# Mutating a minibinder against molybdopterin converting factor subunit 1

The starting design is a helical minibinder of 67 residues. It sits against molybdopterin converting factor subunit 1 from Alteromonas, and the target sequence given here may be a single domain of that protein.

Target: MQVSVQFFAQLREQLGCQRVRIEVTDPASMKDVKDALARHFPDQADVFDSPLLMACNQQLVDGSHQVNASDELALFPPVTGG

Starting design: PSHLSESTRDALDLLALIFFKEQRREGEPITDDALVAFLDELGMLGPFAGEVIAHSRAALKRTKAQQ

Modelled complex:
């Protein structure tokens, strides 16, 4: 299945894009989505190993959260300075 | 000029919406003090906390007006 992921704050700037659609194997968790993103952005894979805030359908979630193809996913780091 | 980037401001807009929805779902007060506590717990205040709080309060006000 394909999922759409939005990036914010320093994460958007580091990756150089606002949004991506990636393929994940159904069933998928938010951790599976992060792992797929690390493969999609291999030059920035370390970014996805660091602490990130994750949202699904305007709700904060953790890596165990199960995702669906229609979900609105967002990732952003905690702010550490402007 | 602001010390907050556009992409950081977009993140704070999303967090204000998340906070609003969580407080409504839980039946909790939707107040500026609670918003600041929410942001603090997430590590979102940083060295420019005054600007973060000001932006986030405005975003919450807009979110309330749209509901």
């Amino acid at each position: 299945m394909q999922v759409s992921v939005q990036f914010f704050a320093q994460l958007r700037e580091q990756l150089g894009c606002q949004r991506v659609r990636i393929e994940v194997t159904d069933p998928a968790s938010m951790k599976d989505v992060k792992d797929a993103l690390a493969r999609h952005f291999p030059d920035q894979a370390d970014v996805f190993d660091s602490p990130l805030l994750m949202a699904c359908n305007q709700q904060l979630v953790d890596g165990s959260h199960q995702v669906n193809a229609s979900d609105e996913l967002a990732l952003f780091p905690p702010v550490t300075g402007g | 000029p602001s010390h907050l980037s556009e992409s950081t401001r977009d993140a704070l807009d999303l967090l204000a919406l998340i906070f609003f929805k969580e407080q409504r779902r839980e039946g909790e007060p939707i107040t500026d003090d609670a918003l600041v506590a929410f942001l603090d717990e997430l590590g979102m205040l940083g060295p420019f906390a005054g600007e973060v709080i000001a932006h986030s309060r405005a975003a919450l006000k807009r979110t309330k007006a749209q509901q």

Helix 1 of the binder supplies most of the interface. At one end, S7 hydrogen-bonds to the backbone of target A9, D10 forms a salt bridge with target R12, and D10, A11 and L14 gather around target F8. Farther along, L15 meets target F76, while L17, I18 and K21 engage target Q58.

Binder I18, F38, L42 and M44 together cover target L53 and L60, and binder G43, in the loop after helix 2, pairs its backbone with that of target V79. All structures and binding effects here are model predictions, not experimental findings.

## Round 1: S5Q and E22R

Relative to the starting design, S5Q with E22R is predicted to favor complex formation. Binder position 5, just before helix 1, trades a hydrogen bond to target E13 for glancing contact with Q10 and E13. Position 22, within the helix, has no lasting contact before or after. These contacts do not explain the gain, and neither mutation can be credited alone. Both carry forward into the running best.

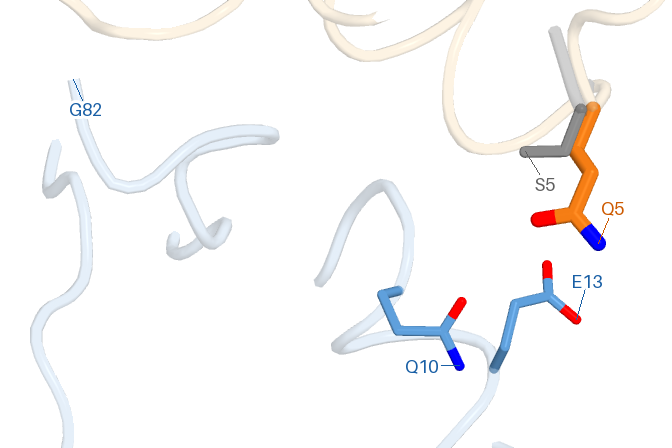
S5Q with target Q10, E13 and G82, showing the old side chain in gray, the new one in orange and target residues in blue. In every panel, a dashed line is a polar contact in that particular model; the text goes by what most predictions agree on, which may be fewer bonds.

## Round 2: Q5Y

Our model estimates that Q5Y diminishes binding. Glutamine grazes target Q10 and E13, whereas tyrosine grazes only E13. So small a difference offers little explanation, though the ring evidently finds no surface to settle against. Q5 stays.

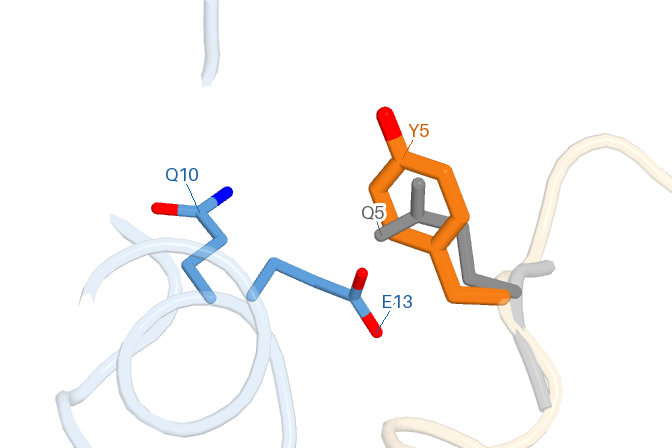
Q5Y with target Q10 and E13.

## Round 3: G46Y

For the binder carrying G46Y, predicted association is strongly disfavored relative to the running best. G46, in the loop after helix 2, only brushes target V79. Tyrosine rests against that valine, and binder A11 and L14 gain contact with target F76, but binder M44 loses target P78. Glycine allows backbone shapes that other residues resist, so replacing it may distort the loop. G46 is kept.

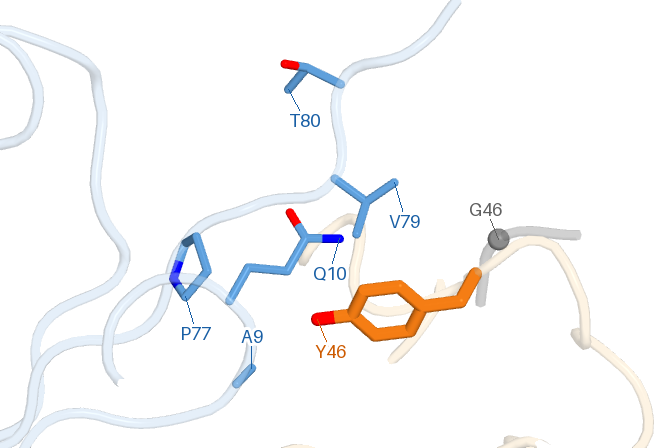
G46Y with target A9, Q10, P77, V79 and T80.

## Round 4: S7G

Relative to the running best, S7G is predicted to disfavor complex formation. In the running best, this serine near the start of helix 1 lies against target A9 and R12 and hydrogen-bonds to both E13 and the A9 backbone. Glycine keeps only the main-chain bond to A9. The serine hydroxyl therefore seems to help anchor the helix, and S7 stays.

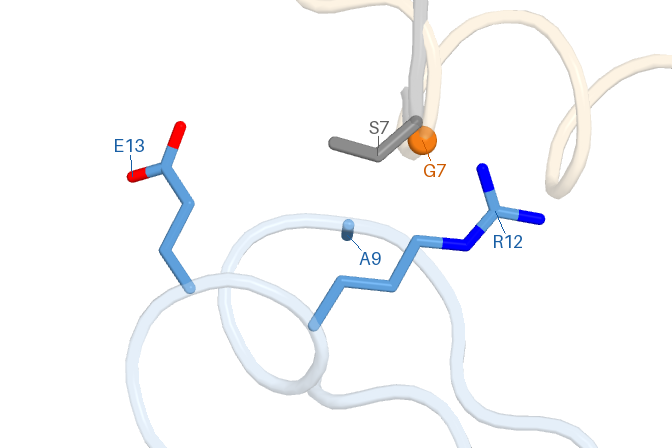
S7G with target A9, R12 and E13.

## Round 5: I18D

Our model estimates that I18D greatly diminishes binding. On helix 1, I18 lies against target Q58 and L60. With aspartate, the binder cannot be placed reliably, so there are no new contacts to read. A likely cause is the cost of stripping water from a charged group beside a leucine. I18 is retained.

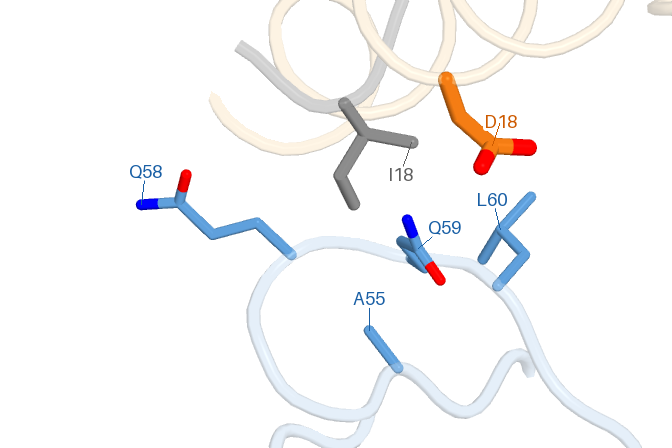
I18D with target A55, Q58, Q59 and L60.

## Round 6: S7I

With S7I, computed association is much less favorable than for the running best. Isoleucine touches target A9 and E13 but makes none of serine's hydrogen bonds, even through its main chain. Binder A11 and L14 gain contact with target F76, which apparently cannot make up for the lost polar anchor. The mutation is dropped.

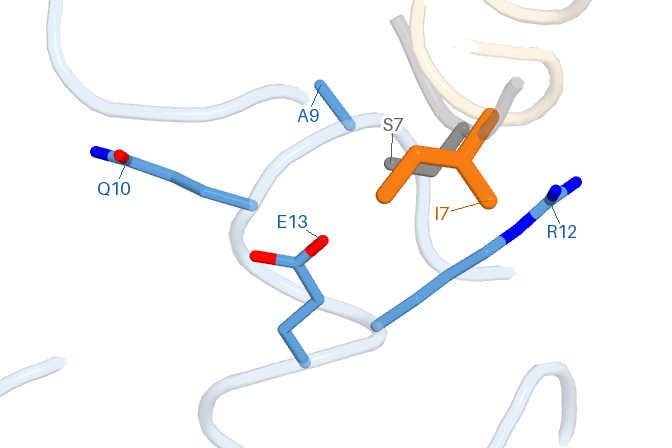
S7I with target A9, Q10, R12 and E13.

## Round 7: D10E

Relative to the running best, D10E is predicted to leave complex formation about the same. At this helix 1 position, either acid leans on target F8 and forms a salt bridge with target R12. The flexible arginine can probably accommodate the extra methylene. With no clear gain, D10 stays.

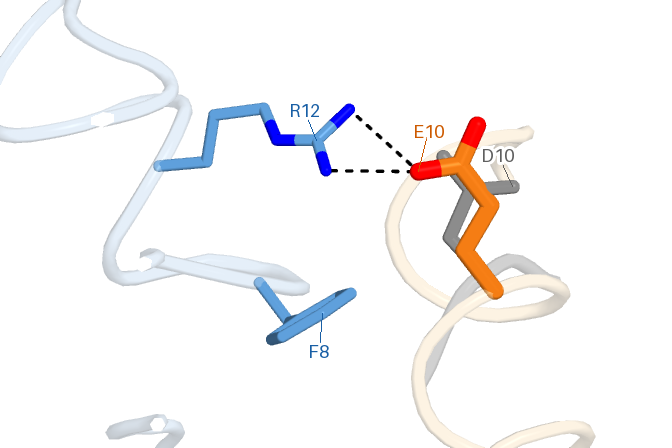
D10E with target F8 and R12.

## Round 8: S7Y

Our model estimates that S7Y sharply reduces binding. Tyrosine keeps the main-chain bond to target A9 and spreads over A9, Q10 and E13, but loses serine's other hydrogen bonds and its contact with target R12. Its hydroxyl presumably lies too far from the backbone to stand in for serine's. S7 remains.

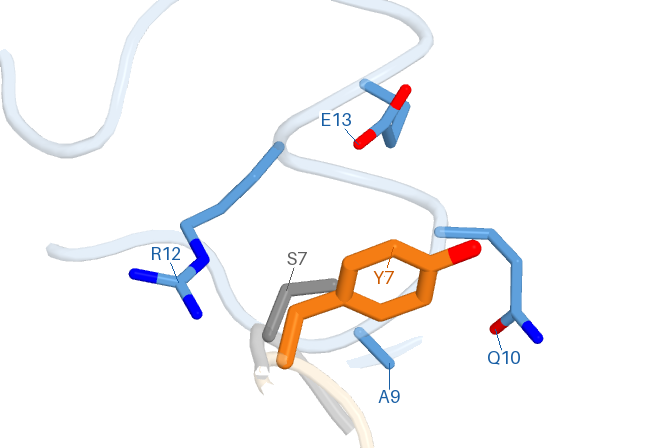
S7Y with target A9, Q10, R12 and E13.

## Round 9: A11T

For the binder carrying A11T, modelled association is strongly disfavored relative to the running best. A11 sits against target F8, one helical turn from binder S7. Threonine instead hydrogen-bonds to the backbone of target A9 and, along with binder L14, contacts target F76. Meanwhile, S7 loses its bonds to A9 and its contact with target R12. The new hydrogen bond appears to displace a better arrangement, and A11 is kept.

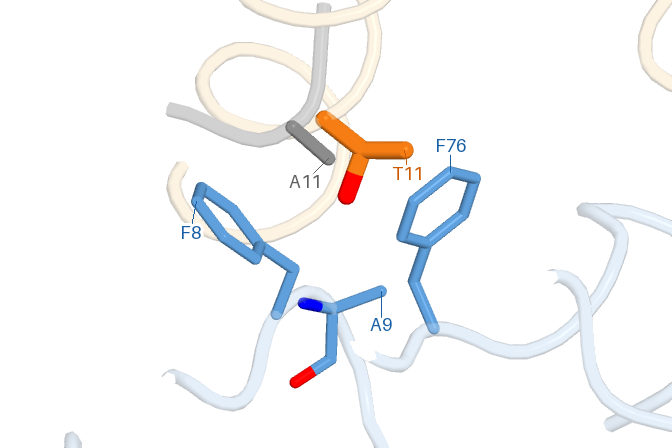
A11T with target F8, A9 and F76.

## Round 10: G46S

Compared with the running best, G46S is expected to disfavor complex formation. A faint contact with target V79 gives way to equally faint ones with T80 and G81. That even a small side chain carries a cost suggests that this binder loop relies on glycine's backbone freedom. G46 stays.

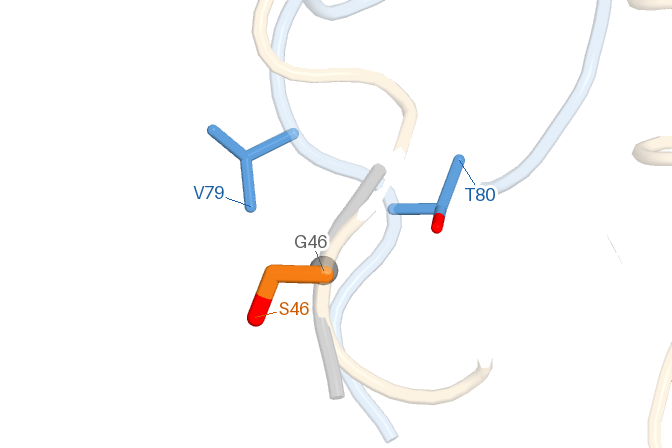
G46S with target V79 and T80.

## Round 11: G46V

Our model estimates that G46V weakens binding. Valine gives up glycine's light contact with target V79 and only skims G81. Its branched side chain may restrict the loop while adding little hydrophobic packing. The running best is unchanged.

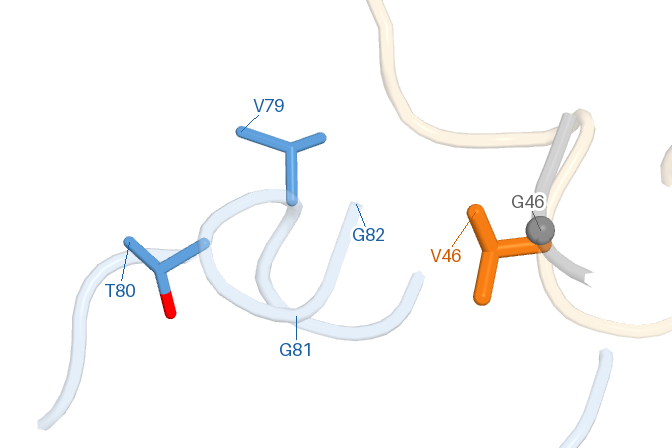
G46V with target V79, T80, G81 and G82.

## Round 12: G46F

With G46F, predicted association falls far below that of the running best. Phenylalanine loses the brush with target V79 and finds no stable partner. Binder L14 gains target F76, while binder M44 loses target P78, as it does with G46Y. This shared loss may be why the aromatic residues cost more than serine or valine. Glycine is retained.

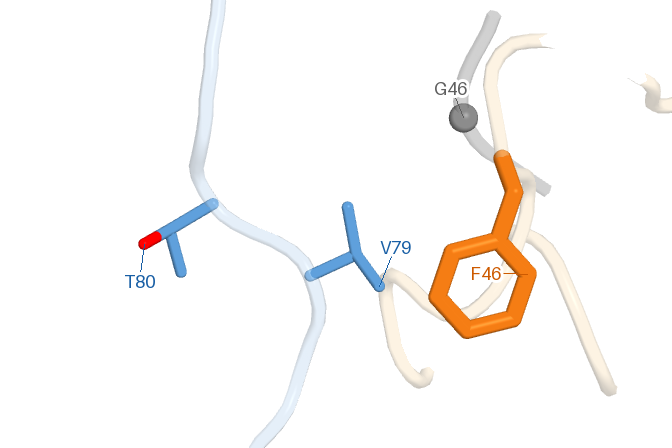
G46F with target V79 and T80.

## Round 13: D10T and G43Y

Relative to the running best, D10T with G43Y is predicted to strongly disfavor complex formation. Beforehand, binder D10 engages target F8 and R12, and binder G43 bonds to the backbone of target V79. The mutant's placement is too uncertain to assign contacts. Threonine cannot form the salt bridge, and tyrosine could strain the loop, but their effects cannot be separated. Neither carries forward.

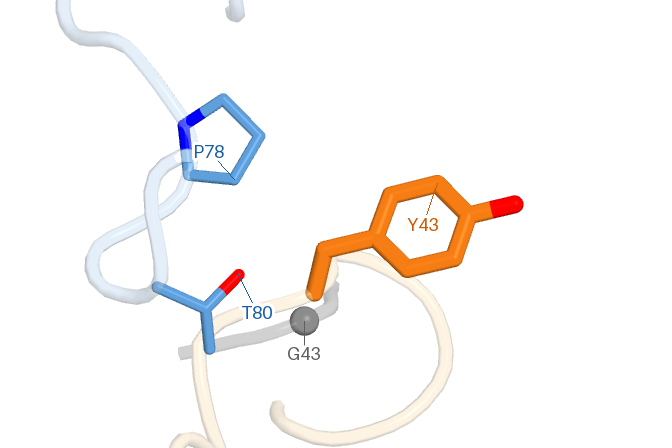
G43Y with target P78 and T80.

## Round 14: S7D

Our model estimates that S7D greatly weakens binding. Aspartate still lies against target A9 and R12 and adds a salt bridge to R12. However, it loses serine's hydrogen bonds and brings a negative charge close to target E13. Repulsion probably compounds the loss of anchoring seen with the other replacements here. S7 stays.

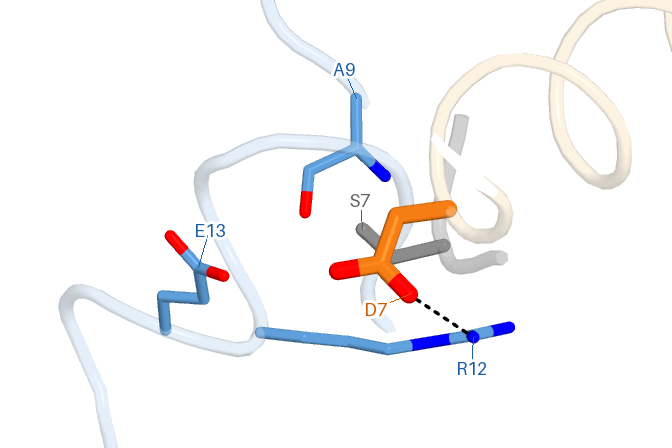
S7D with target A9, R12 and E13.

## Round 15: R25I

For the binder carrying R25I, predicted association is favored over the running best. Arginine, late in helix 1, makes only marginal contact with target Q59, and isoleucine has no persistent target partner. The contacts leave the improvement unexplained. R25I joins the running best.

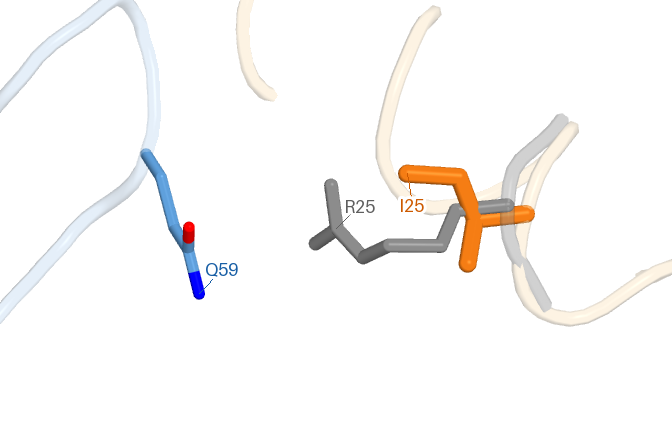
R25I with target Q59.

## Round 16: T63I

Relative to the running best, T63I is predicted to favor complex formation. Neither residue at this helix 3 position holds a contact with the target. Elsewhere, binder P47 and F48 lose their contacts with target T80 and G82, respectively. Nothing here accounts directly for the gain, which might arise within the binder's own fold. T63I is kept.

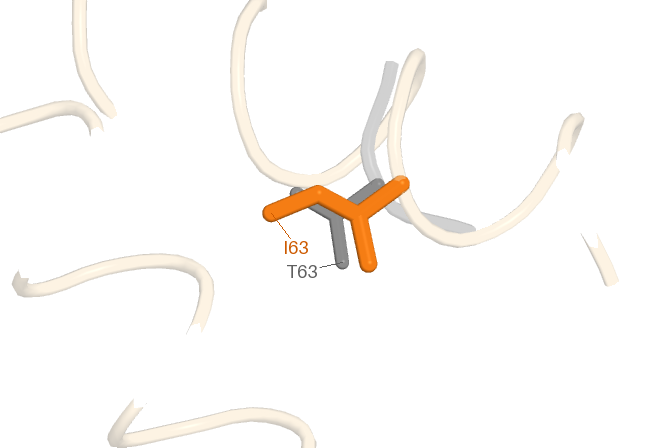
T63I, with no target residue near enough to be drawn.

## The design with S5Q, E22R, R25I and T63I

The overall best carries these four mutations. It is predicted to bind far better than the start, and its interface is modelled with confidence.

Final design: PSHLQESTRDALDLLALIFFKRQRIEGEPITDDALVAFLDELGMLGPFAGEVIAHSRAALKRIKAQQ

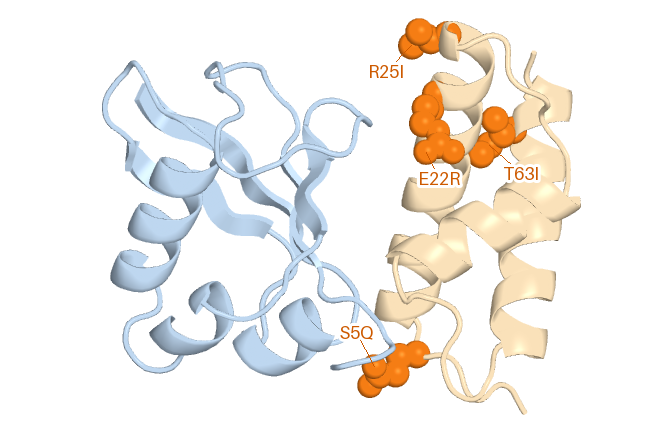
The whole final complex, with the target in pale blue, the binder in pale orange and side chains that differ from the start as orange spheres.

## What this target wants from a binder

Around target F8, A9, R12 and E13, the predictions favor a close polar fit: serine at binder position 7 for its hydrogen bonds, and a small alanine at 11 that leaves them intact. Either aspartate or glutamate at binder position 10 can pair with R12.

Across target L53, L60 and F76, the favored design presents hydrophobic side chains at L15, I18, F38, L42 and M44. Binder L14 covers target F8, and L17 and K21 engage target Q58. Of these positions only 18 is varied, so the case for the others rests on modelled contacts.

Beside target P78, V79 and T80, the predictions favor glycine at binder position 46. The best design also keeps G43, whose backbone bonds to target V79 and T80, although that position is never mutated alone.

The predictions argue against replacing S7 or G46, especially with bulky residues, and against threonine at 11 or aspartate at 18. They favor preserving the central interface and looking for gains at its edge or beyond, where all the retained mutations lie.